The target is an Omp19 domain-containing protein from Hyphomicrobiales, annotated as an alkaline proteinase inhibitor/outer membrane lipoprotein, and its site poses a mixed chemical problem. Leucine, valine, phenylalanine and methionine side chains sit beside glutamines, a few charged residues, and loops rich in proline and glycine. Proline has no backbone NH to offer a hydrogen bond, and glycine has no side chain to pack against. A binder must therefore cover greasy patches while also satisfying polar groups, many of them on the backbone.

Target sequence: MVGSIMAGWAAAGSAAAQSTPPAAAEKLPEKMSGDAIKAAWFDGRPFTALSPDGTGFVMTFTPDGKSSRKPTEKKKGLTSATGFWRAIAEGYCSRWSGQNREKCFNVRPGPDKDTVVVRFGQQMMATWKR

Starting binder, a 64-residue minibinder: MRYKYLIYLLNKGDDPDISLEELEKKANFLREIETDDAKEAFKAVREAQKKNPGKQVVLVFLKV

Predicted structure:
Amino acid sequence: MVGSIMAGWAAAGSAAAQSTPPAAAEKLPEKMSGDAIKAAWFDGRPFTALSPDGTGFVMTFTPDGKSSRKPTEKKKGLTSATGFWRAIAEGYCSRWSGQNREKCFNVRPGPDKDTVVVRFGQQMMATWKR
Amino acid sequence: MRYKYLIYLLNKGDDPDISLEELEKKANFLREIETDDAKEAFKAVREAQKKNPGKQVVLVFLKV
Repeated sequence: MVGSIMAGWAAAGSAAAQSTPPAAAEKLPEKMSGDAIKAAWFDGRPFTALSPDGTGFVMTFTPDGKSSRKPTEKKKGLTSATGFWRAIAEGYCSRWSGQNREKCFNVRPGPDKDTVVVRFGQQMMATWKR
Repeated sequence: MRYKYLIYLLNKGDDPDISLEELEKKANFLREIETDDAKEAFKAVREAQKKNPGKQVVLVFLKV
């Protein structure tokens, strides 16, 4: 007895959902040294820090190792703060009032002219603009 | 300048101070955006934050 079943539908086109990130061979922009960061940004003149989520601060980092920040807009839960910073060979560390420990960041040339990107590990924390 | 932006979702309790290799193991890759306008990537982050309130949204940018 010969039973033949027609094959069902041919698999029509594959919807290739993006499932994997690109290989990590692409390069991050080169890190700034702590000395370069100090010279360019930590001279007491204010600059704006803008996070990807739209949160903004005006910041100052002074040569004596002190820092301050003030929100650019009144928003619930955003407050001014003071803190401390120190340069390291390839970045800087800072601790804001209310934090238990300092965090250390790498700083790299930003996607826009005259900006830098501040990162905690892989996370983009903010861009700085003066 | 044109960059590639990678957006990942990481649990709020997980530490983002890890290597890219570790991030790729721990986090859920959401999407990539290649653009010369960083505002497009930032908008995507905000949209992801709205859709994923229990996660931290991690944005990585790479030189192309």

Every structure and every binding outcome described here is computed; nothing has been measured in a laboratory.

The starting binder is modelled with its N-terminal strand near the target's P111, the loop at P16 and D17 against the target's F120, and its second helix over the target's P52 and M124. Its last strand runs alongside the target's Q123 and M124.

The first step makes two edits, Y5H and E24F. Y5, in the binder's first strand, lightly touches the target's P111; E24, in the first helix, grazes P22 and A24. The pair is predicted to impair binding, so the best design so far stays as it was. Neither new side chain is placed reliably by the model. Since both old contacts were slight, they do not explain the loss.

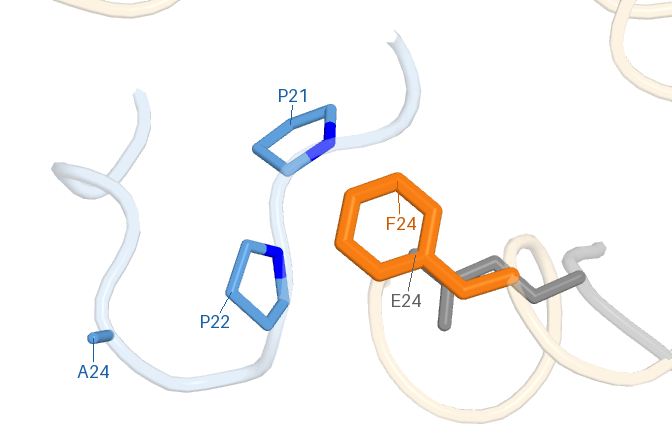
Close-up of E24F, with the old side chain in gray, the new one in orange and the target's P21, P22 and A24 in blue. Only one of the repeated predictions is pictured each time, with dashes for its possible hydrogen bonds; a bond that most other predictions lack is treated as absent in the text.

The next step pairs D17N with A38V. D17 sits in the binder's loop before the first helix and packs on the target's F120 and G121; A38, in the second helix, packs on P111. The calculation favors this pair, and both edits are carried forward. N17 keeps its packing and adds a side-chain hydrogen bond to the backbone of G121, while V38 still packs on P111. Losing a negative charge beside an aromatic ring may help, though the two edits are not separated.

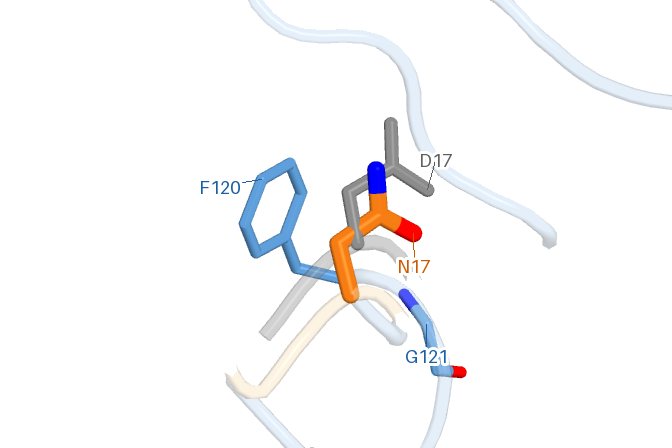
Close-up of D17N with the target's F120 and G121.

Now come F29W and F61R. F29, in the binder's second strand, packs on the target's P21; F61, in the last strand, packs on P29, R108, V117, R119 and M124. The model rates this version as less likely to bind, and it is dropped. W29 finds no lasting contact. R61 reaches the backbone of P109 and still packs on L28, V117 and M124, but it probably brings an unwelcome positive charge to a partly apolar pocket that already holds the target's R108.

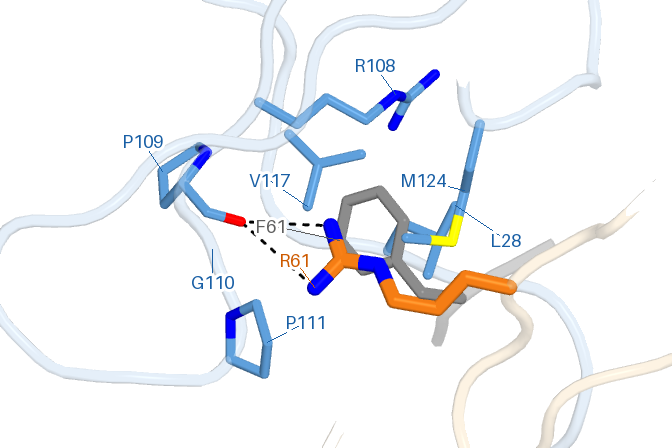
Close-up of F61R with the target's L28, R108, P109, G110, P111, V117 and M124.

Y3H and V57A are tried together next. Y3, in the first strand, packs on the target's G110 and P111 and hydrogen-bonds to the backbone of G110; V57, in the last strand, only skims Q123. This pair is predicted to strengthen binding, and it joins the best design so far. H3 now bonds to the backbone of P111 and still packs there, while the backbone of A57 bonds to Q123. A smaller polar ring seems to serve this spot, but either edit could be responsible.

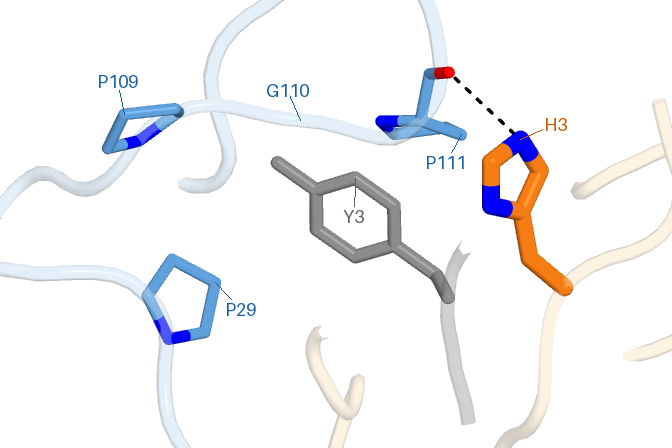
Close-up of Y3H with the target's P29, P109, G110 and P111.

The following step combines S19D, at the start of the first helix, with L62A, near the binder's C-terminus. S19 lightly touches the target's Q122, and L62 packs on K27. By the model, the result is more likely to bind, and both edits are kept. D19 touches Q122 no more than serine did, and A62 only brushes A24. Nearby, the backbones of the binder's I18 and the target's Q122 now bond to each other, but the contacts as a whole do not settle why the pair helps.

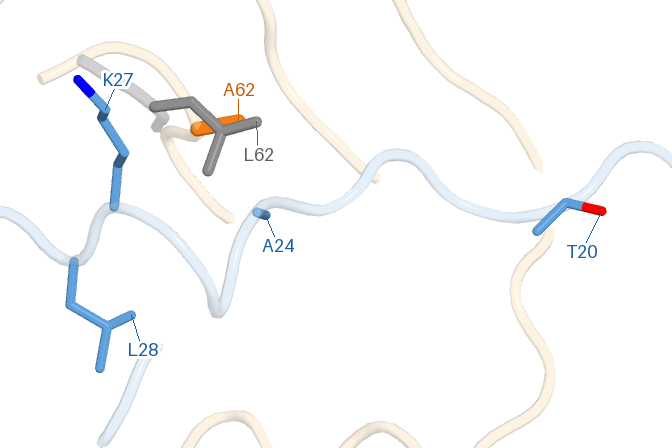
Close-up of L62A with the target's T20, A24, K27 and L28.

K39E and L59F follow. K39, in the second helix, packs on the target's L50; L59, in the last strand, packs on M124 and shares a backbone-to-backbone hydrogen bond with it. The calculation strongly disfavors this pair, which is discarded. Neither E39 nor F59 can be placed with confidence. Phenylalanine is bulkier than leucine and may not fit where L59 did, but the charge reversal at K39 is an equally open suspect.

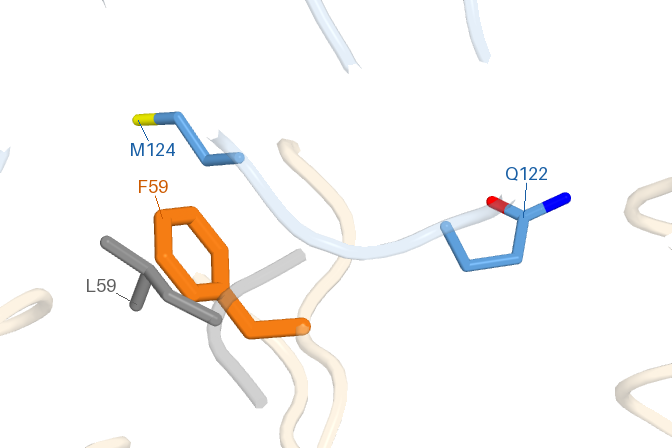
Close-up of L59F with the target's Q122 and M124.

Another step makes N17L and F42V. N17 packs on the target's F120 and bonds to the backbone of G121; F42, in the second helix, packs on L50, S51, P52 and M124. Predicted binding drops sharply, and the best design so far stands. The model gives no dependable position for either replacement. Leucine cannot make N17's side-chain hydrogen bond, and valine is much smaller than phenylalanine, so both losses plausibly matter.

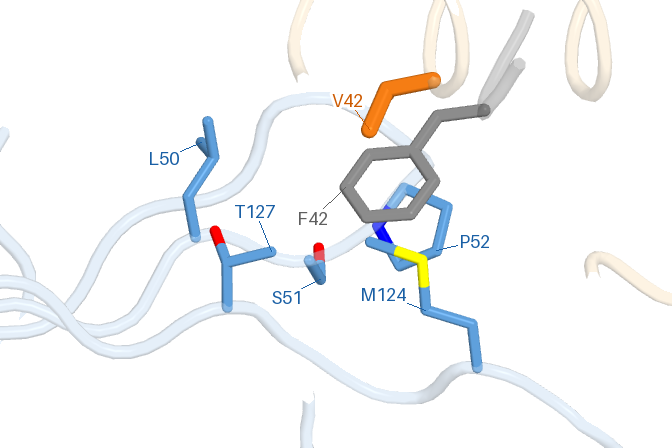
Close-up of F42V with the target's L50, S51, P52, M124 and T127.

D15Y is next, together with D19S, which restores the starting residue at position 19. D15, in the loop before the first helix, barely meets the target's F120, and D19 barely meets Q122. The pair is predicted to weaken binding severely and goes no further. Y15 does pack on F120 and Q123, yet N17 loses both its packing on F120 and its bond to G121. The large new ring may simply crowd out N17.

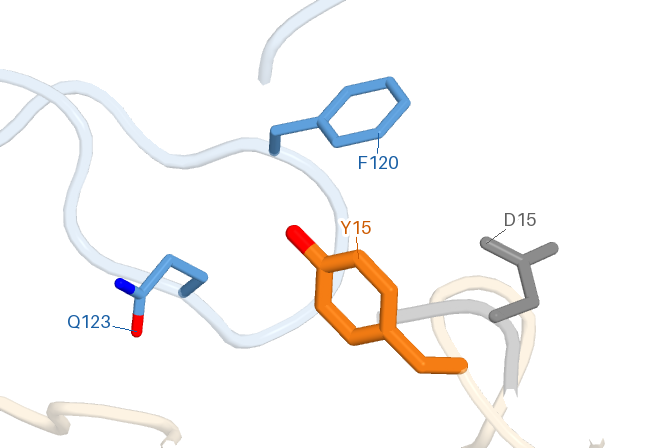
Close-up of D15Y with the target's F120 and Q123.

P16E and F42Y come next. P16, in the same loop, packs on the target's F120, and F42 covers L50, S51, P52 and M124. The model expects this version to bind less well, and it is not adopted. On paper the contacts look richer: E16 still packs on F120, and Y42 keeps all its neighbors while adding hydrogen bonds to T127 and to the backbone of L50. The contacts therefore do not explain the result, although a charge at F120 could carry a cost.

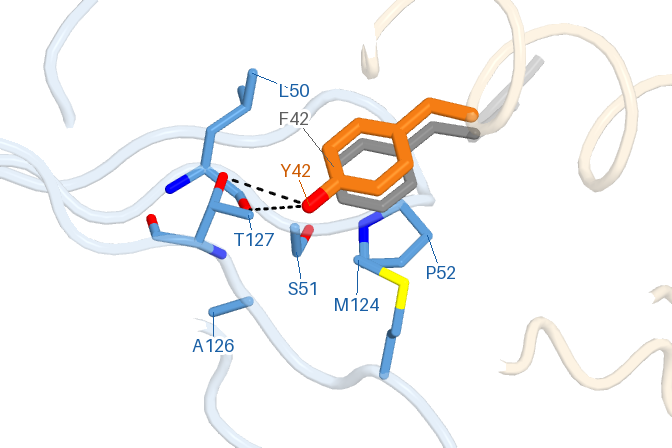
Close-up of F42Y with the target's L50, S51, P52, M124, A126 and T127.

D15Y returns, now alongside L20A. D15 still only grazes the target's F120, while L20, in the first helix, packs on A25 and Q122. Binding is predicted to suffer badly, so the best design so far is unchanged. Y15 packs on F120 and Q123 and bonds to Q123, but N17 again loses its contacts with F120 and G121. A20 hardly reaches Q122, probably because alanine is too short.

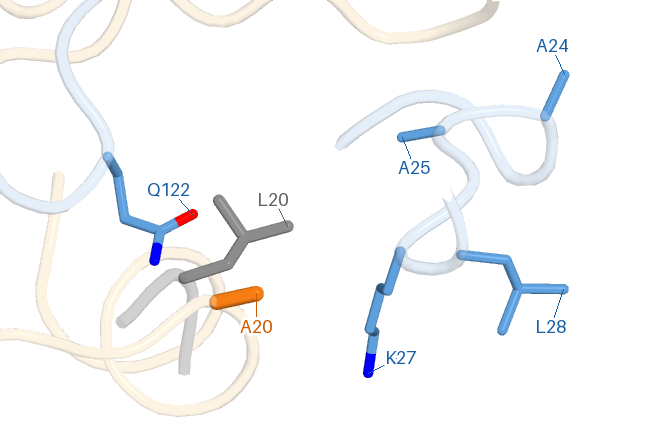
Close-up of L20A with the target's A24, A25, K27, L28 and Q122.

Two neighbors in the last strand change in the next step, L59Q and V60N. L59 packs on and pairs with the target's M124, and V60 packs on Q122. The calculation disfavors the pair by a wide margin, and it is rejected. Neither new residue has a trustworthy placement. Both edits swap an apolar side chain for a polar one, which may cost the strand its greasy contacts.

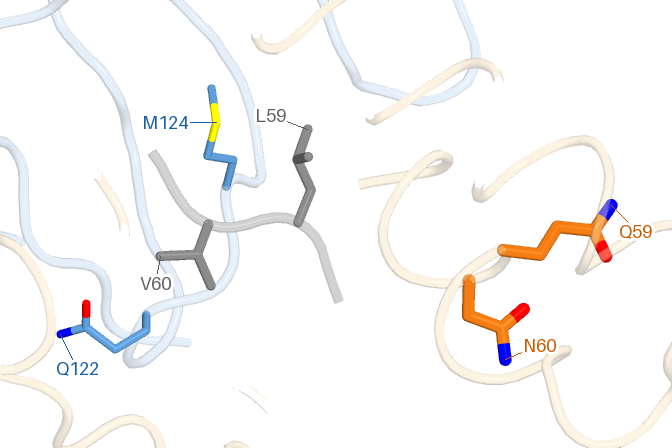
Close-up of L59Q and V60N, with the variant laid onto the earlier design's pose, and the target's Q122 and M124.

D19M and V58S come after that. D19 lightly touches the target's Q122, while V58, in the last strand, packs on Q123. By the model, this version is far less likely to bind, and it is set aside. Again neither replacement is confidently positioned. Serine is smaller and more polar than valine, so it probably covers less, but the fault cannot be assigned to one edit.

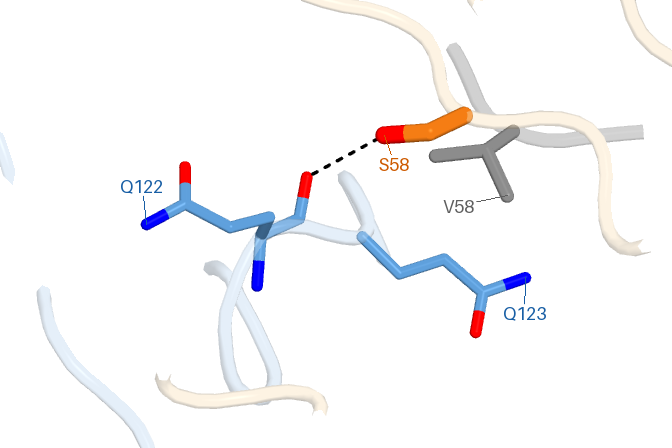
Close-up of V58S with the target's Q122 and Q123.

K39S and F61Y are paired next. K39 packs on the target's L50, and F61 on R108, G110, P111, V117 and M124. The pair is predicted to impair binding heavily, so neither edit is kept. Y61 holds most of its neighbors, trading R108 for P29, while S39 only skims L50. Serine is probably too short to cover that leucine, though the tyrosine's added hydroxyl may also be unwelcome.

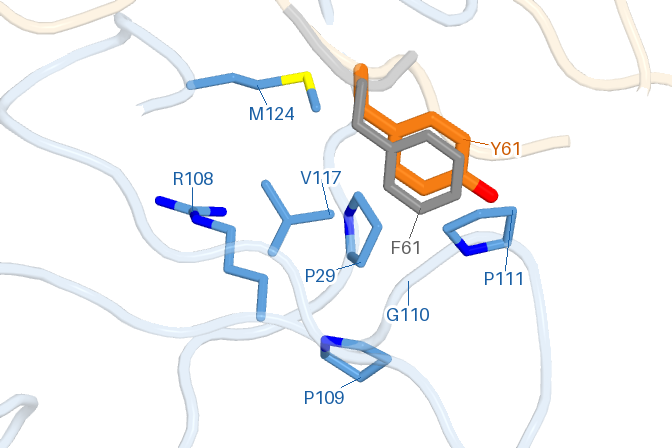
Close-up of F61Y with the target's P29, R108, P109, G110, P111, V117 and M124.

The next step makes L6W and F29Y. L6, in the first strand, packs on the target's P22; F29, in the second strand, packs on P21 and P22. This combination is predicted to improve binding, and both edits enter the best design so far. Y29 now packs on T20, where its hydroxyl may suit a more polar neighbor. W6 has no stable contact with the target, so the contacts alone do not account for the gain.

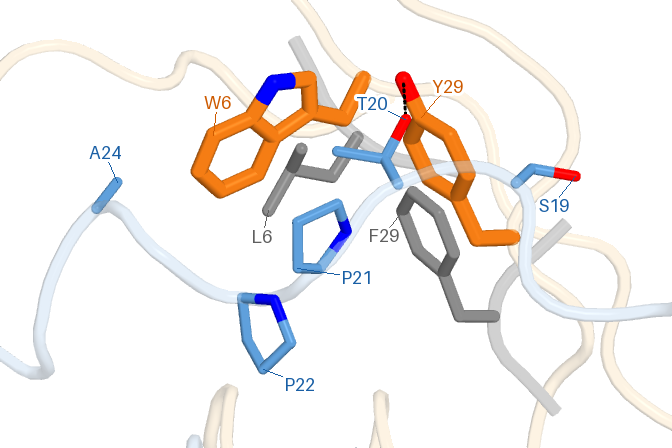
Close-up of F29Y and L6W with the target's S19, T20, P21, P22 and A24.

Y29K and R46K follow. Y29 packs on the target's T20; R46, in the second helix, packs on P52 and D53 and bonds to the backbone of P52. Predicted binding falls steeply, and the pair is abandoned. K29 has no lasting contact, and K46 barely reaches D53. Lysine keeps the positive charge at position 46, so charge alone does not seem to be enough there.

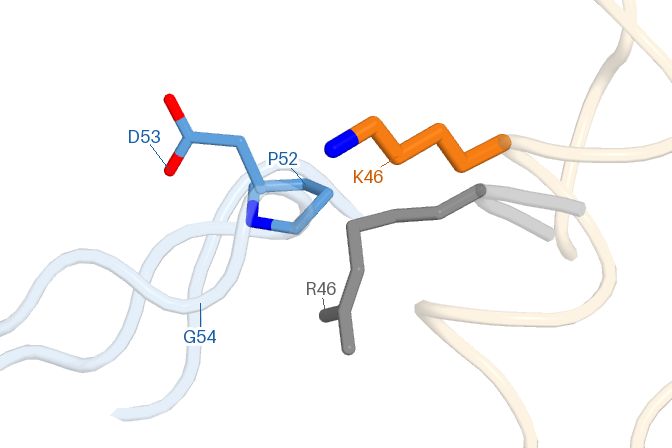
Close-up of R46K with the target's P52, D53 and G54.

Y5R is then tried with N17S. Y5 now packs on the target's M124, while N17 packs on F120 and bonds to the backbone of G121. The model strongly disfavors the pair, which is not carried forward. Neither R5 nor S17 is placed reliably. Serine is shorter than asparagine and may not reach as far, while arginine gives up an aromatic ring beside M124.

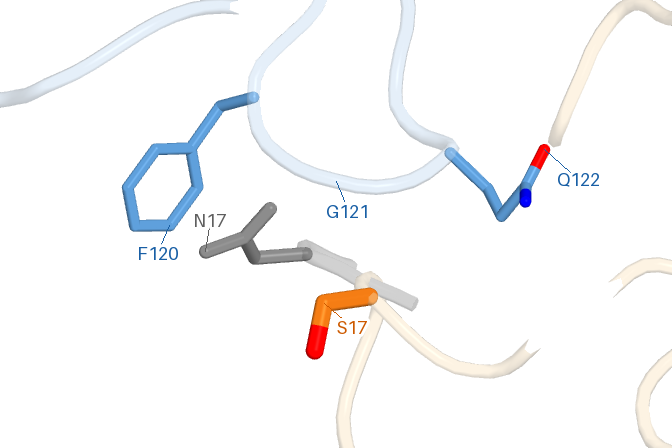
Close-up of N17S with the target's F120, G121 and Q122.

Another step pairs D15R with E24L. D15 touches the target's F120 lightly, and E24 does the same to P22. The outcome is a large predicted loss, and the best design so far remains in place. R15 finds no steady partner and L24 only skims A24, while F61 loses its contact with R108. The old contacts were too slight to explain so large a drop.

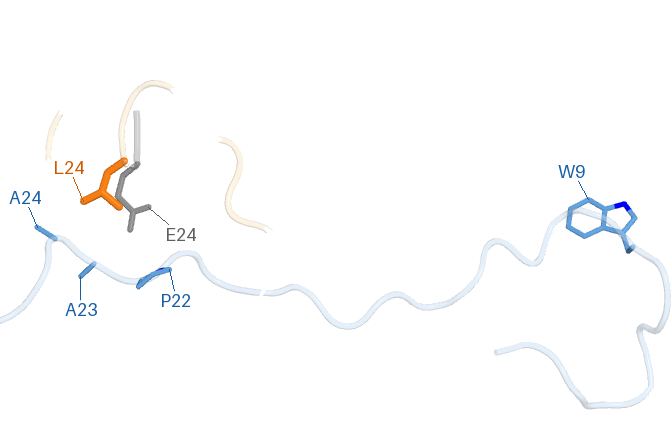
Close-up of E24L with the target's W9, P22, A23 and A24.

That was the last step. The best design overall is the one reached with L6W and F29Y, which also carries Y3H, D17N, S19D, A38V, V57A and L62A. It is predicted to bind far better than the starting binder, and its modelled interface is confident.

Final binder: MRHKYWIYLLNKGDDPNIDLEELEKKANYLREIETDDVKEAFKAVREAQKKNPGKQAVLVFAKV

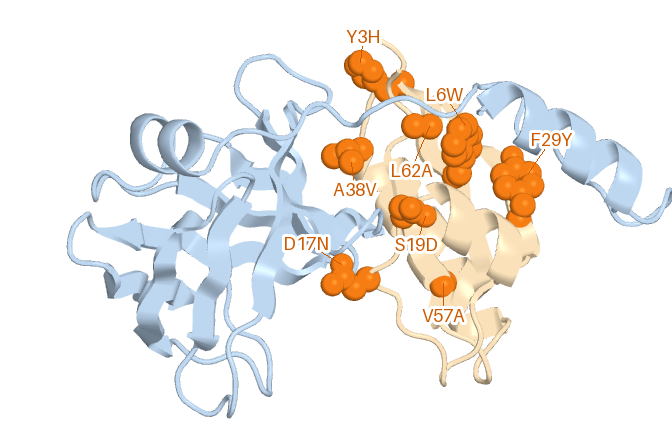
The whole final complex, with the target in pale blue, the binder in pale orange, and the side chains that differ from the start as orange spheres.

What this target wants, as far as the predictions show, is an apolar core with a few well-placed polar contacts. In the binder's last strand, V58, L59, V60 and F61 lie along the target's Q122, Q123 and M124 and reach V117; every polar or bulkier replacement tried there was part of a losing pair. F42 should stay phenylalanine: valine and tyrosine both came with losses, even though tyrosine gained hydrogen bonds.

N17 looks best as asparagine, which both packs on F120 and bonds to G121; aspartate, leucine and serine all did less well, always alongside another edit. D15 is best left alone, since tyrosine and arginine there came only with large losses, and tyrosine twice cost N17 its contacts. At the edges, the predictions favor H3 at P111, Y29 at T20, a long K39 over L50, and R46 at P52 and D53. Because edits came in pairs, each of these lessons is a lead to test alone, not a settled rule.